Designing a minibinder for a TusA family sulfurtransferase

The target is a sulfurtransferase TusA family protein from Poseidonia.

Target sequence: MAEKKSEVKATHRLDVLGFYCPVPVVKTRQTLHKLTNGDVLEVLADDPETLHDMPLLLNRSQHQLLGIVNENGEIRFTIEVIK

Starting binder sequence: DVEIEDMEAKFYRQKGYIVLKVLVKLKDGKLYKFYFMGDEKRPKLEFVVIAFGEKGYISDEEAEKIIREILERLGFKFEIYFDEDDDLFYVRIQ

This is the structural model for those sequences.
């Protein structure tokens, strides 16, 4: 059993702070399409509606939502690109 | 053929974008949320369309039918296409 878990290392970052839906989720979709299998995308958002819409977006795809961290008014989505 | 029972549309702007949010209730009870998002500086160029159902899934064929019905009810002439690069629908309003 690992005593310390490594953080997932993002290969790419998308900054959508200051936008509300659908902008964050549209840009996430467009970015995911450009990425390569095995990439890890970190999306930074501050619209609380992304907590609802981002999982719905990803449920339509094979990409994996690895985690959500919601701290200090920022929401960080970590997404593994699976193609 | 899609049969829309009720449709509510809301328009808003945000930081360089214009958005038309449409809530759709079909006669079979299904509920969908459609966003039409365009660049505020290029409002006639293209709107990207993203759709959500209650469980997240809507087939591309079903989504296109609903998009066409929405735009027809709003009185628009339009072109629609599916972009295989990002798996999204795009709409040009005539």
């Amino acid at each position: 059993m690992a005593e310390k878990k490594s953080e997932v290392k993002a290969t790419h970052r998308l900054d959508v702070l200051g936008f509300y839906c659908p902008v964050p989720v549209v840009k996430t979709r467009q970015t995911l399409h450009k990425l390569t299998n095995g990439d890890v995308l970190e999306v930074l958002a501050d619209d609380p509606e992304t907590l609802h819409d981002m999982p719905l977006l990803l449920n339509r795809s094979q990409h994996q939502l690895l985690g959500i961290v919601n701290e200090n008014g920022e929401i960080r989505f970590t997404i593994e690109v699976i193609k | 053929d899609v049969e829309i029972e009720d449709m509510e549309a809301k328009f808003y702007r945000q930081k360089g974008y214009i958005v038309l949010k449409v809530l759709v209730k079909l006669k079979d009870g299904k509920l969908y949320k459609f966003y039409f998002m365009g660049d505020e500086k290029r409002p006639k160029l293209e709107f990207v369309v993203i759709a959500f159902g209650e469980k997240g899934y809507i087939s591309d064929e079903e989504a296109e039918k609903i998009i066409r019905e929405i735009l027809e009810r709003l009185g628009f002439k339009f072109e629609i296409y599916f972009d295989e690069d990002d798996d999204l629908f795009y709409v040009r309003i005539q």

All structures and binding outcomes here are computed predictions, and none has been tested by experiment.

1. What does Val48Ile + Asp87Gly do to the starting binder, the first template?
Result: Computed binding goes up. On binder strand 4, Val48 only grazes target Val26, while the larger Ile48 packs against it, which plausibly improves the hydrophobic fit. On strand 6, Gly87 gives up the salt bridge and backbone hydrogen bond that Asp87 makes with target Arg29. Binder Lys21 and Tyr35 also lose their links to target Glu49. The pair succeeds despite these polar losses and becomes the template.

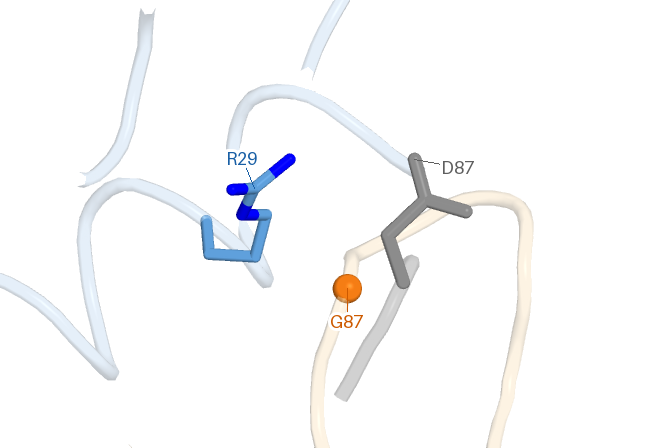
Asp87Gly beside target Arg29, with the old binder laid onto the new pose; in the close-ups, old side chains are gray, new ones orange and target residues blue. Dashes in these pictures mark polar contacts in a single prediction; some don't hold up in repeat predictions, and the text doesn't count them.

2. How does Tyr12Leu + Gln14Ala, on binder strand 1, compare?
Result: This design scores below the template. Tyr12 and Gln14 hydrogen-bond to the backbone of target Cys21 and Tyr20, respectively, and Gln14 also packs against Tyr20 and Val23. Leucine and alanine have no side-chain groups for such bonds and make only marginal contact, probably loosening the hold on this target loop.

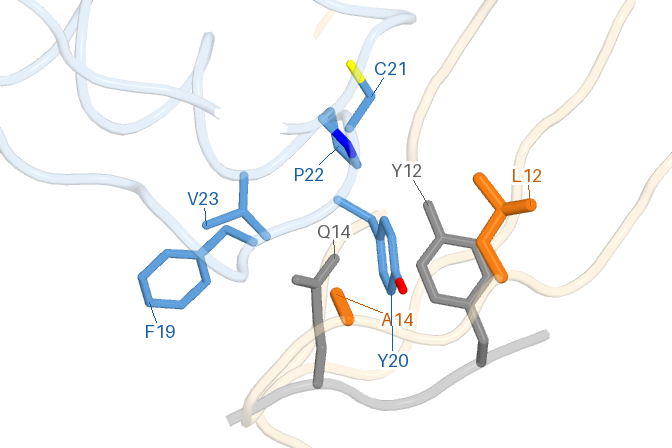
Gln14Ala and Tyr12Leu, shown with target residues Phe19 through Val23.

3. What follows from Lys15Leu + Met37Ile, in a binder loop and strand 3?
Result: The predicted loss is large. Leu15 rests on target Phe19, as the lysine does. Met37, however, spans target Pro22, Val23 and Val26, whereas Ile37 reaches only Pro22. A long, flexible side chain seems to suit this hydrophobic patch better than a short, branched one, though Leu15 may share the blame. Restored links to target Glu49 do not compensate.

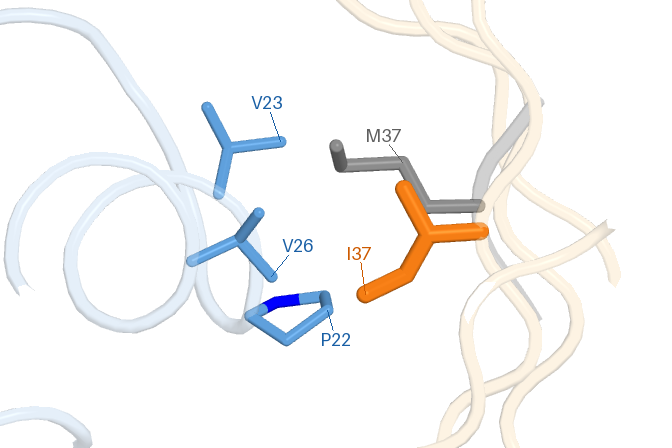
Met37Ile with target Pro22, Val23 and Val26.

4. How does the binder fare with Gln14Asn + Glu54Ile?
Result: It is predicted to bind more tightly. The shorter Asn14 keeps the hydrogen bond and packing with target Tyr20. It leaves Val23, but adds a bond to the backbone of Gly18 and packs on Phe19. On binder strand 4, Ile54 trades the glutamate's hydrogen bond to target His52 for a light touch on Leu56. Either replacement could account for the gain, and both enter the template.

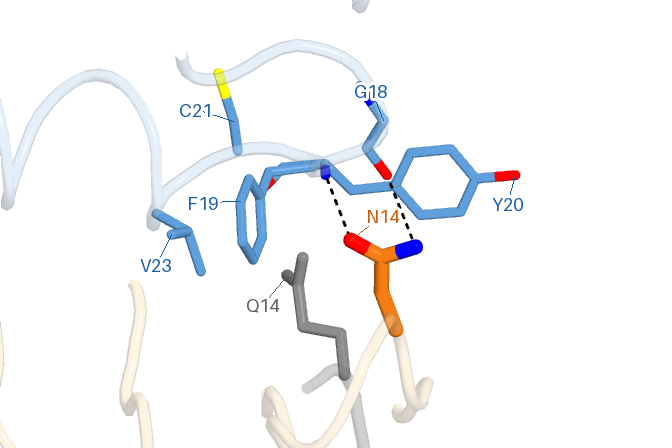
Gln14Asn with target Gly18, Phe19, Tyr20, Cys21 and Val23.

5. What is the effect of Tyr12Ser + Tyr17Glu, on binder strands 1 and 2?
Result: Computed binding drops sharply. In the current template, Tyr12 packs on target Tyr20 and bonds to the Cys21 backbone, while Ser12 makes no lasting contact. Tyr17 lies against target Phe19 and Val23 and hydrogen-bonds to Lys27. Glu17 could in principle pair with that lysine, but only brushes Val23. The tyrosines appear to supply a combination of reach, nonpolar surface and hydrogen bonding that these smaller residues lack.

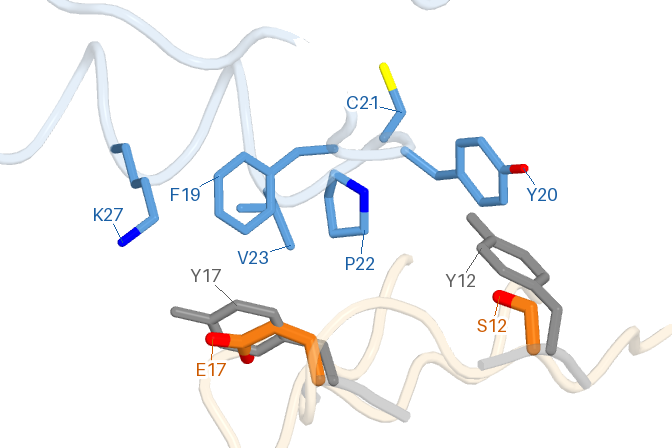
Tyr17Glu and Tyr12Ser with target residues Phe19 through Val23, and Lys27.

6. What happens with the aromatic exchanges Tyr12Phe + Phe52Trp?
Result: The design is a far poorer predicted binder. Lacking the hydroxyl, Phe12 loses the bond to the target's Cys21 backbone, and its packing on Tyr20 goes too. On binder strand 4, Phe52 sits among target Val25, Asp53, Leu56 and Leu57. Trp52 loses Leu57, and binder Tyr35 loses its hydrogen bond to Asp53. The larger ring may fit this site badly, although its cost cannot be separated from that of Phe12.

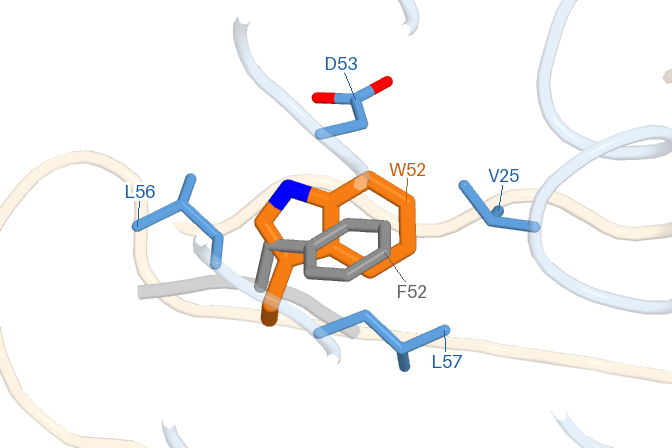
Phe52Trp with target Val25, Asp53, Leu56 and Leu57.

7. Where does Lys33Arg + Tyr35Gly, on binder strand 3, leave the design?
Result: It scores below the template. Lys33 forms salt bridges with target Glu49 and Asp53, but Arg33 keeps only the Asp53 pairing. Gly35 removes a ring that packs on target Cys21 and Pro22, along with a hydroxyl that bonds to Asp53. Binder Met37 also slips off Pro22. New packing by binder Ile50 on target Val25 and Val26 apparently cannot offset all this.

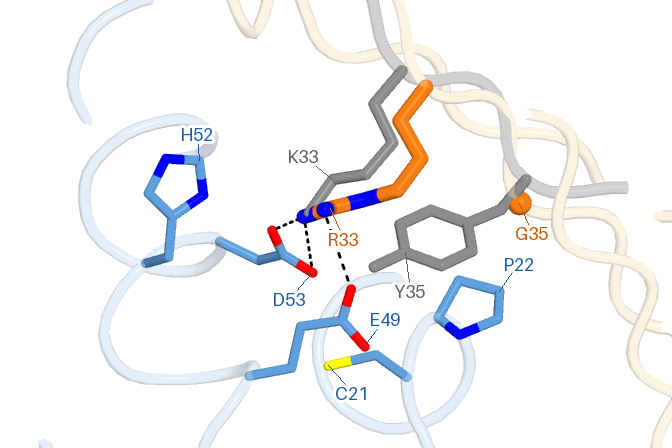
Tyr35Gly and Lys33Arg with target Cys21, Pro22, Glu49, His52 and Asp53.

8. How does binder strand 1 respond to Tyr12Trp + Asn14Ser?
Result: Predicted binding weakens. Trp12, whose ring can also donate a hydrogen bond, preserves the tyrosine's contacts with target Tyr20 and the Cys21 backbone. Ser14 still holds Tyr20 but loses Gly18 and Phe19. The visible losses point toward the small serine, yet they do not prove the tryptophan harmless.

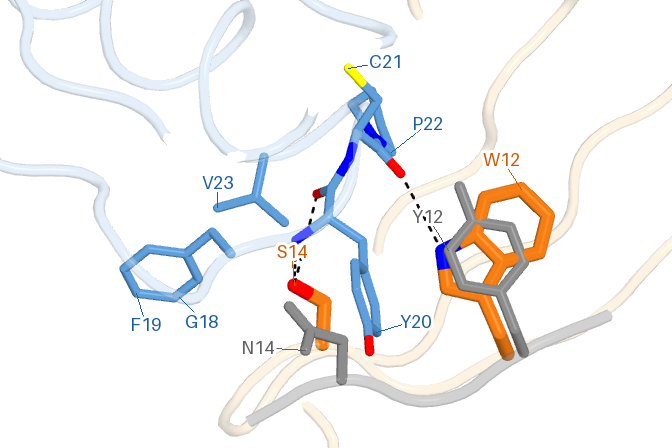
Asn14Ser and Tyr12Trp with target residues Gly18 through Val23.

9. What comes of Ile58Tyr + Ser59Trp, in the binder loop before helix 1?
Result: Computed binding is essentially unchanged. Tyr58 packs on target Arg60 in place of the backbone hydrogen bond from Ile58. Ser59 only skims that arginine, and Trp59 finds no steady partner. Elsewhere, losses such as the salt bridge from binder Asp60 to Arg60 seem to balance gains such as a bond from binder Tyr35 to target Glu49. The template stays as it is.

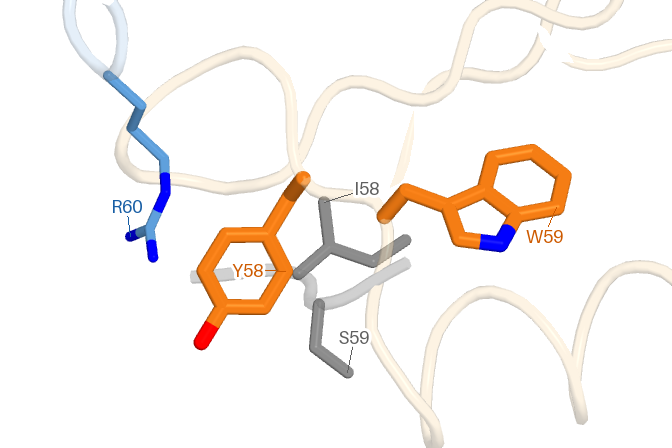
Ile58Tyr and Ser59Trp near target Arg60.

10. What does Phe52His + Gly87Ala bring?
Result: It brings a predicted loss. Binder His52 still packs on target Asp53, Leu56 and Leu57 but no longer on Val25. A smaller, more polar ring is probably a poorer match for this largely hydrophobic site. Ala87 may also contribute, since it lacks the backbone hydrogen bond to target Arg29 that Gly87 makes in the current template.

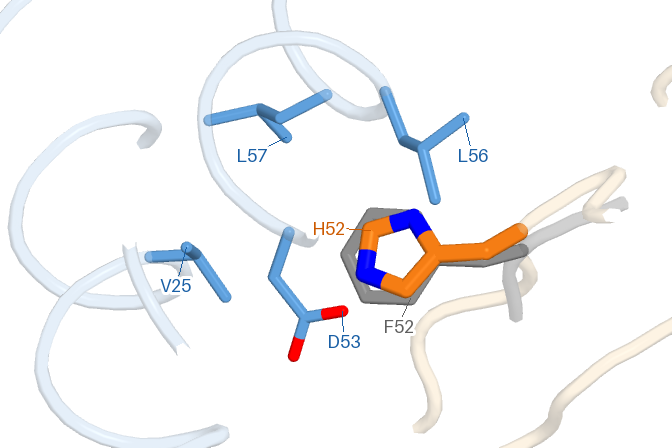
Phe52His with target Val25, Asp53, Leu56 and Leu57.

11. What if Asn14Gln + Gly87Asp restores two of the binder's starting residues?
Result: The design scores about level with the template, which is retained. Gln14 holds target Tyr20 but loses Gly18 and Phe19. Asp87 keeps the backbone bond to target Arg29, packs against it and adds a salt bridge to Arg60. These effects may cancel. Alternatively, the earlier gains may owe more to Ile48 and Ile54, which are both still present.

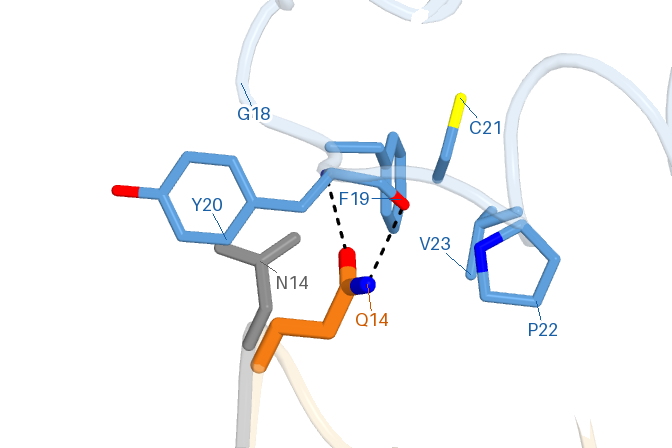
Asn14Gln with target residues Gly18 through Val23.

12. How does Asn14Arg + Lys21Tyr, on binder strands 1 and 2, turn out?
Result: It is predicted to bind much more weakly. Arg14 packs on target Tyr20 but makes none of the asparagine's backbone hydrogen bonds. Binder Lys15 and Tyr17 also come off target Phe19, and Tyr17 loses its bond to Lys27, suggesting that the long, charged arginine disturbs its neighbours. Tyr21 gives up only a faint contact with target Glu49, though losing the lysine's charge could matter too.

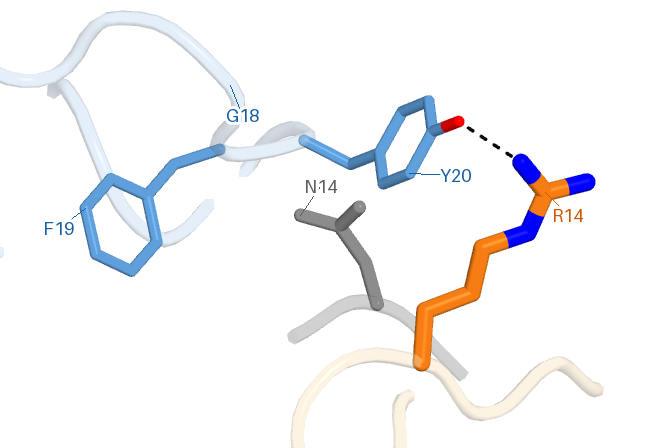
Asn14Arg with target Gly18, Phe19 and Tyr20.

13. What is the outcome of Val19Thr + Lys30Arg, on binder strands 2 and 3?
Result: This is a better predicted binder. Thr19 has much the same shape as valine, with a hydroxyl in place of a methyl, and packs on target Pro22 just as before. Neither lysine nor arginine at binder position 30 has a steady target contact. The contacts do not explain the gain. Both replacements are carried into the template.

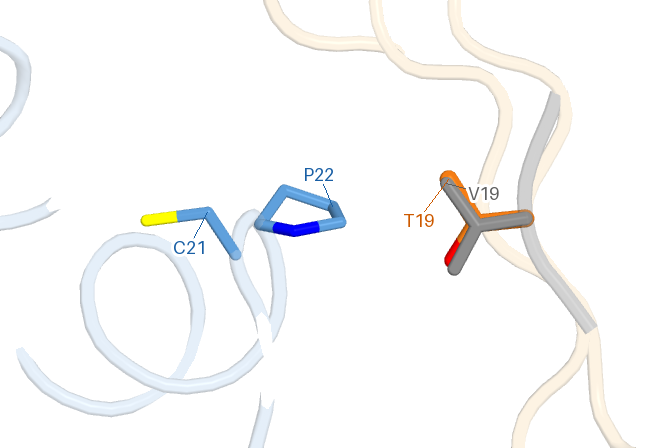
Val19Thr with target Cys21 and Pro22.

14. Does Ile80Leu + Glu84Ser, in binder strand 5 and the following loop, alter the prediction?
Result: Computed binding holds about steady, and the template is kept. Neither position makes lasting contact with the target before or after, which probably explains why the change in shape and the loss of charge are tolerated.

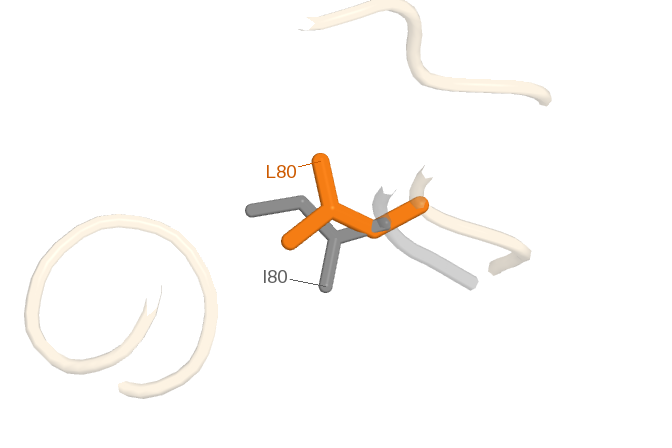
Ile80Leu, with no target residue near enough to be drawn.

15. How does the binder take Phe11Leu + Phe52Leu?
Result: Computed binding goes down. Leu52 touches the same target residues as Phe52, though perhaps less fully than a ring does. Position 11, on binder strand 1, has no steady target contact either way. Nearby, however, binder Tyr12 loses its packing on target Tyr20, and Asn14 loses Gly18 and Phe19. Phe11 may help position this strand, or Leu52 may shift the whole binder.

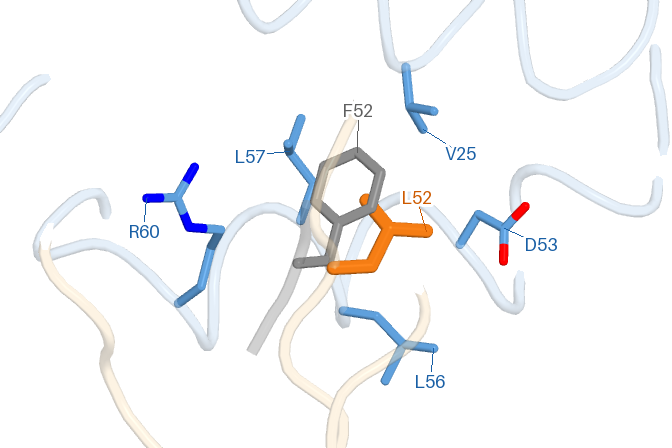
Phe52Leu with target Val25, Asp53, Leu56, Leu57 and Arg60, the old binder laid onto the new pose.

16. What do the replacements Tyr12Val + Asp60Asn do?
Result: The design scores far below the template. Val12, short and nonpolar, loses target Tyr20 and Cys21. On binder helix 1, neutral Asn60 cannot keep the aspartate's salt bridge to target Arg60. Binder Asn14 and Lys15 also lose contacts along the target loop, with Leu17, Gly18 and Phe19. Design 9 loses the same salt bridge with no net penalty, which hints that Val12 is the costlier change.

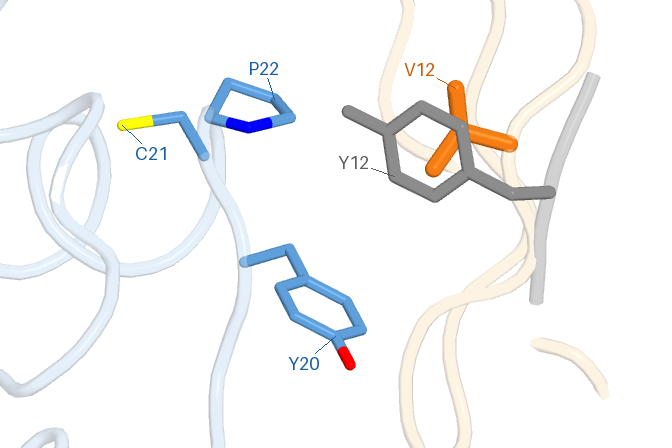
Tyr12Val with target Tyr20, Cys21 and Pro22.

17. How does Lys44Glu + Leu88Phe measure up?
Result: Predicted binding is about the same, so neither replacement is adopted. The charge reversal falls in a binder loop with no steady target contact. On strand 6, Phe88 keeps target Arg29 and swaps Gln30 for Val26, while binder Ile48 loses Val26 and Asp85 stops packing on target His33. The ring seems to redistribute packing without improving it.

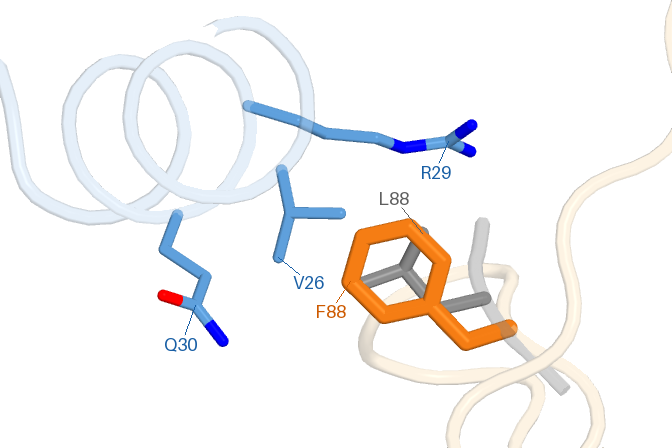
Leu88Phe with target Val26, Arg29 and Gln30.

The best binder overall is design 13, which carries Gln14Asn + Val19Thr + Lys30Arg + Val48Ile + Glu54Ile + Asp87Gly. It scores far above the starting binder, and its interface is predicted with confidence.

Final binder sequence: DVEIEDMEAKFYRNKGYITLKVLVKLKDGRLYKFYFMGDEKRPKLEFIVIAFGIKGYISDEEAEKIIREILERLGFKFEIYFDEDDGLFYVRIQ

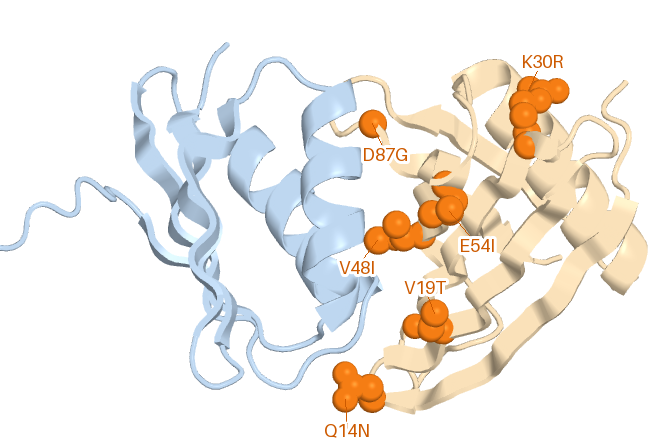
The whole final complex, with the target pale blue, the binder pale orange and the side chains that differ from the start as orange spheres.

What does this target want from a binder? Because the replacements come in pairs, individual preferences are inferred. Along the target loop from Leu17 to Cys21, the predictions favor side chains that both pack and bond to the backbone: tyrosine at binder position 12 and an amide, asparagine or glutamine, at 14. Binder Lys15 and Tyr17 cover target Phe19, and Tyr17 also reaches Val23 and Lys27.

Over the target's hydrophobic surface of Pro22, Val23, Val25, Val26, Leu56 and Leu57, the predictions favor the binder's flexible Met37, aliphatic Ile48 and Ile50, and aromatic Phe52, with the compact Thr19 against Pro22. Target Glu49 and Asp53 are matched by the positive charge of binder Lys33, and Tyr35 adds a hydrogen bond to Asp53 while covering Cys21 and Pro22. Contacts at the edge, from binder positions 58, 60, 87 and 88, appear more adaptable.

The predictions argue against replacing Tyr12 or Phe52, since every design that does so falls below its template, even with another aromatic residue. They also disfavor alanine, serine or arginine at binder position 14, stripping the rings from 17 or 35, and a short, branched side chain at 37.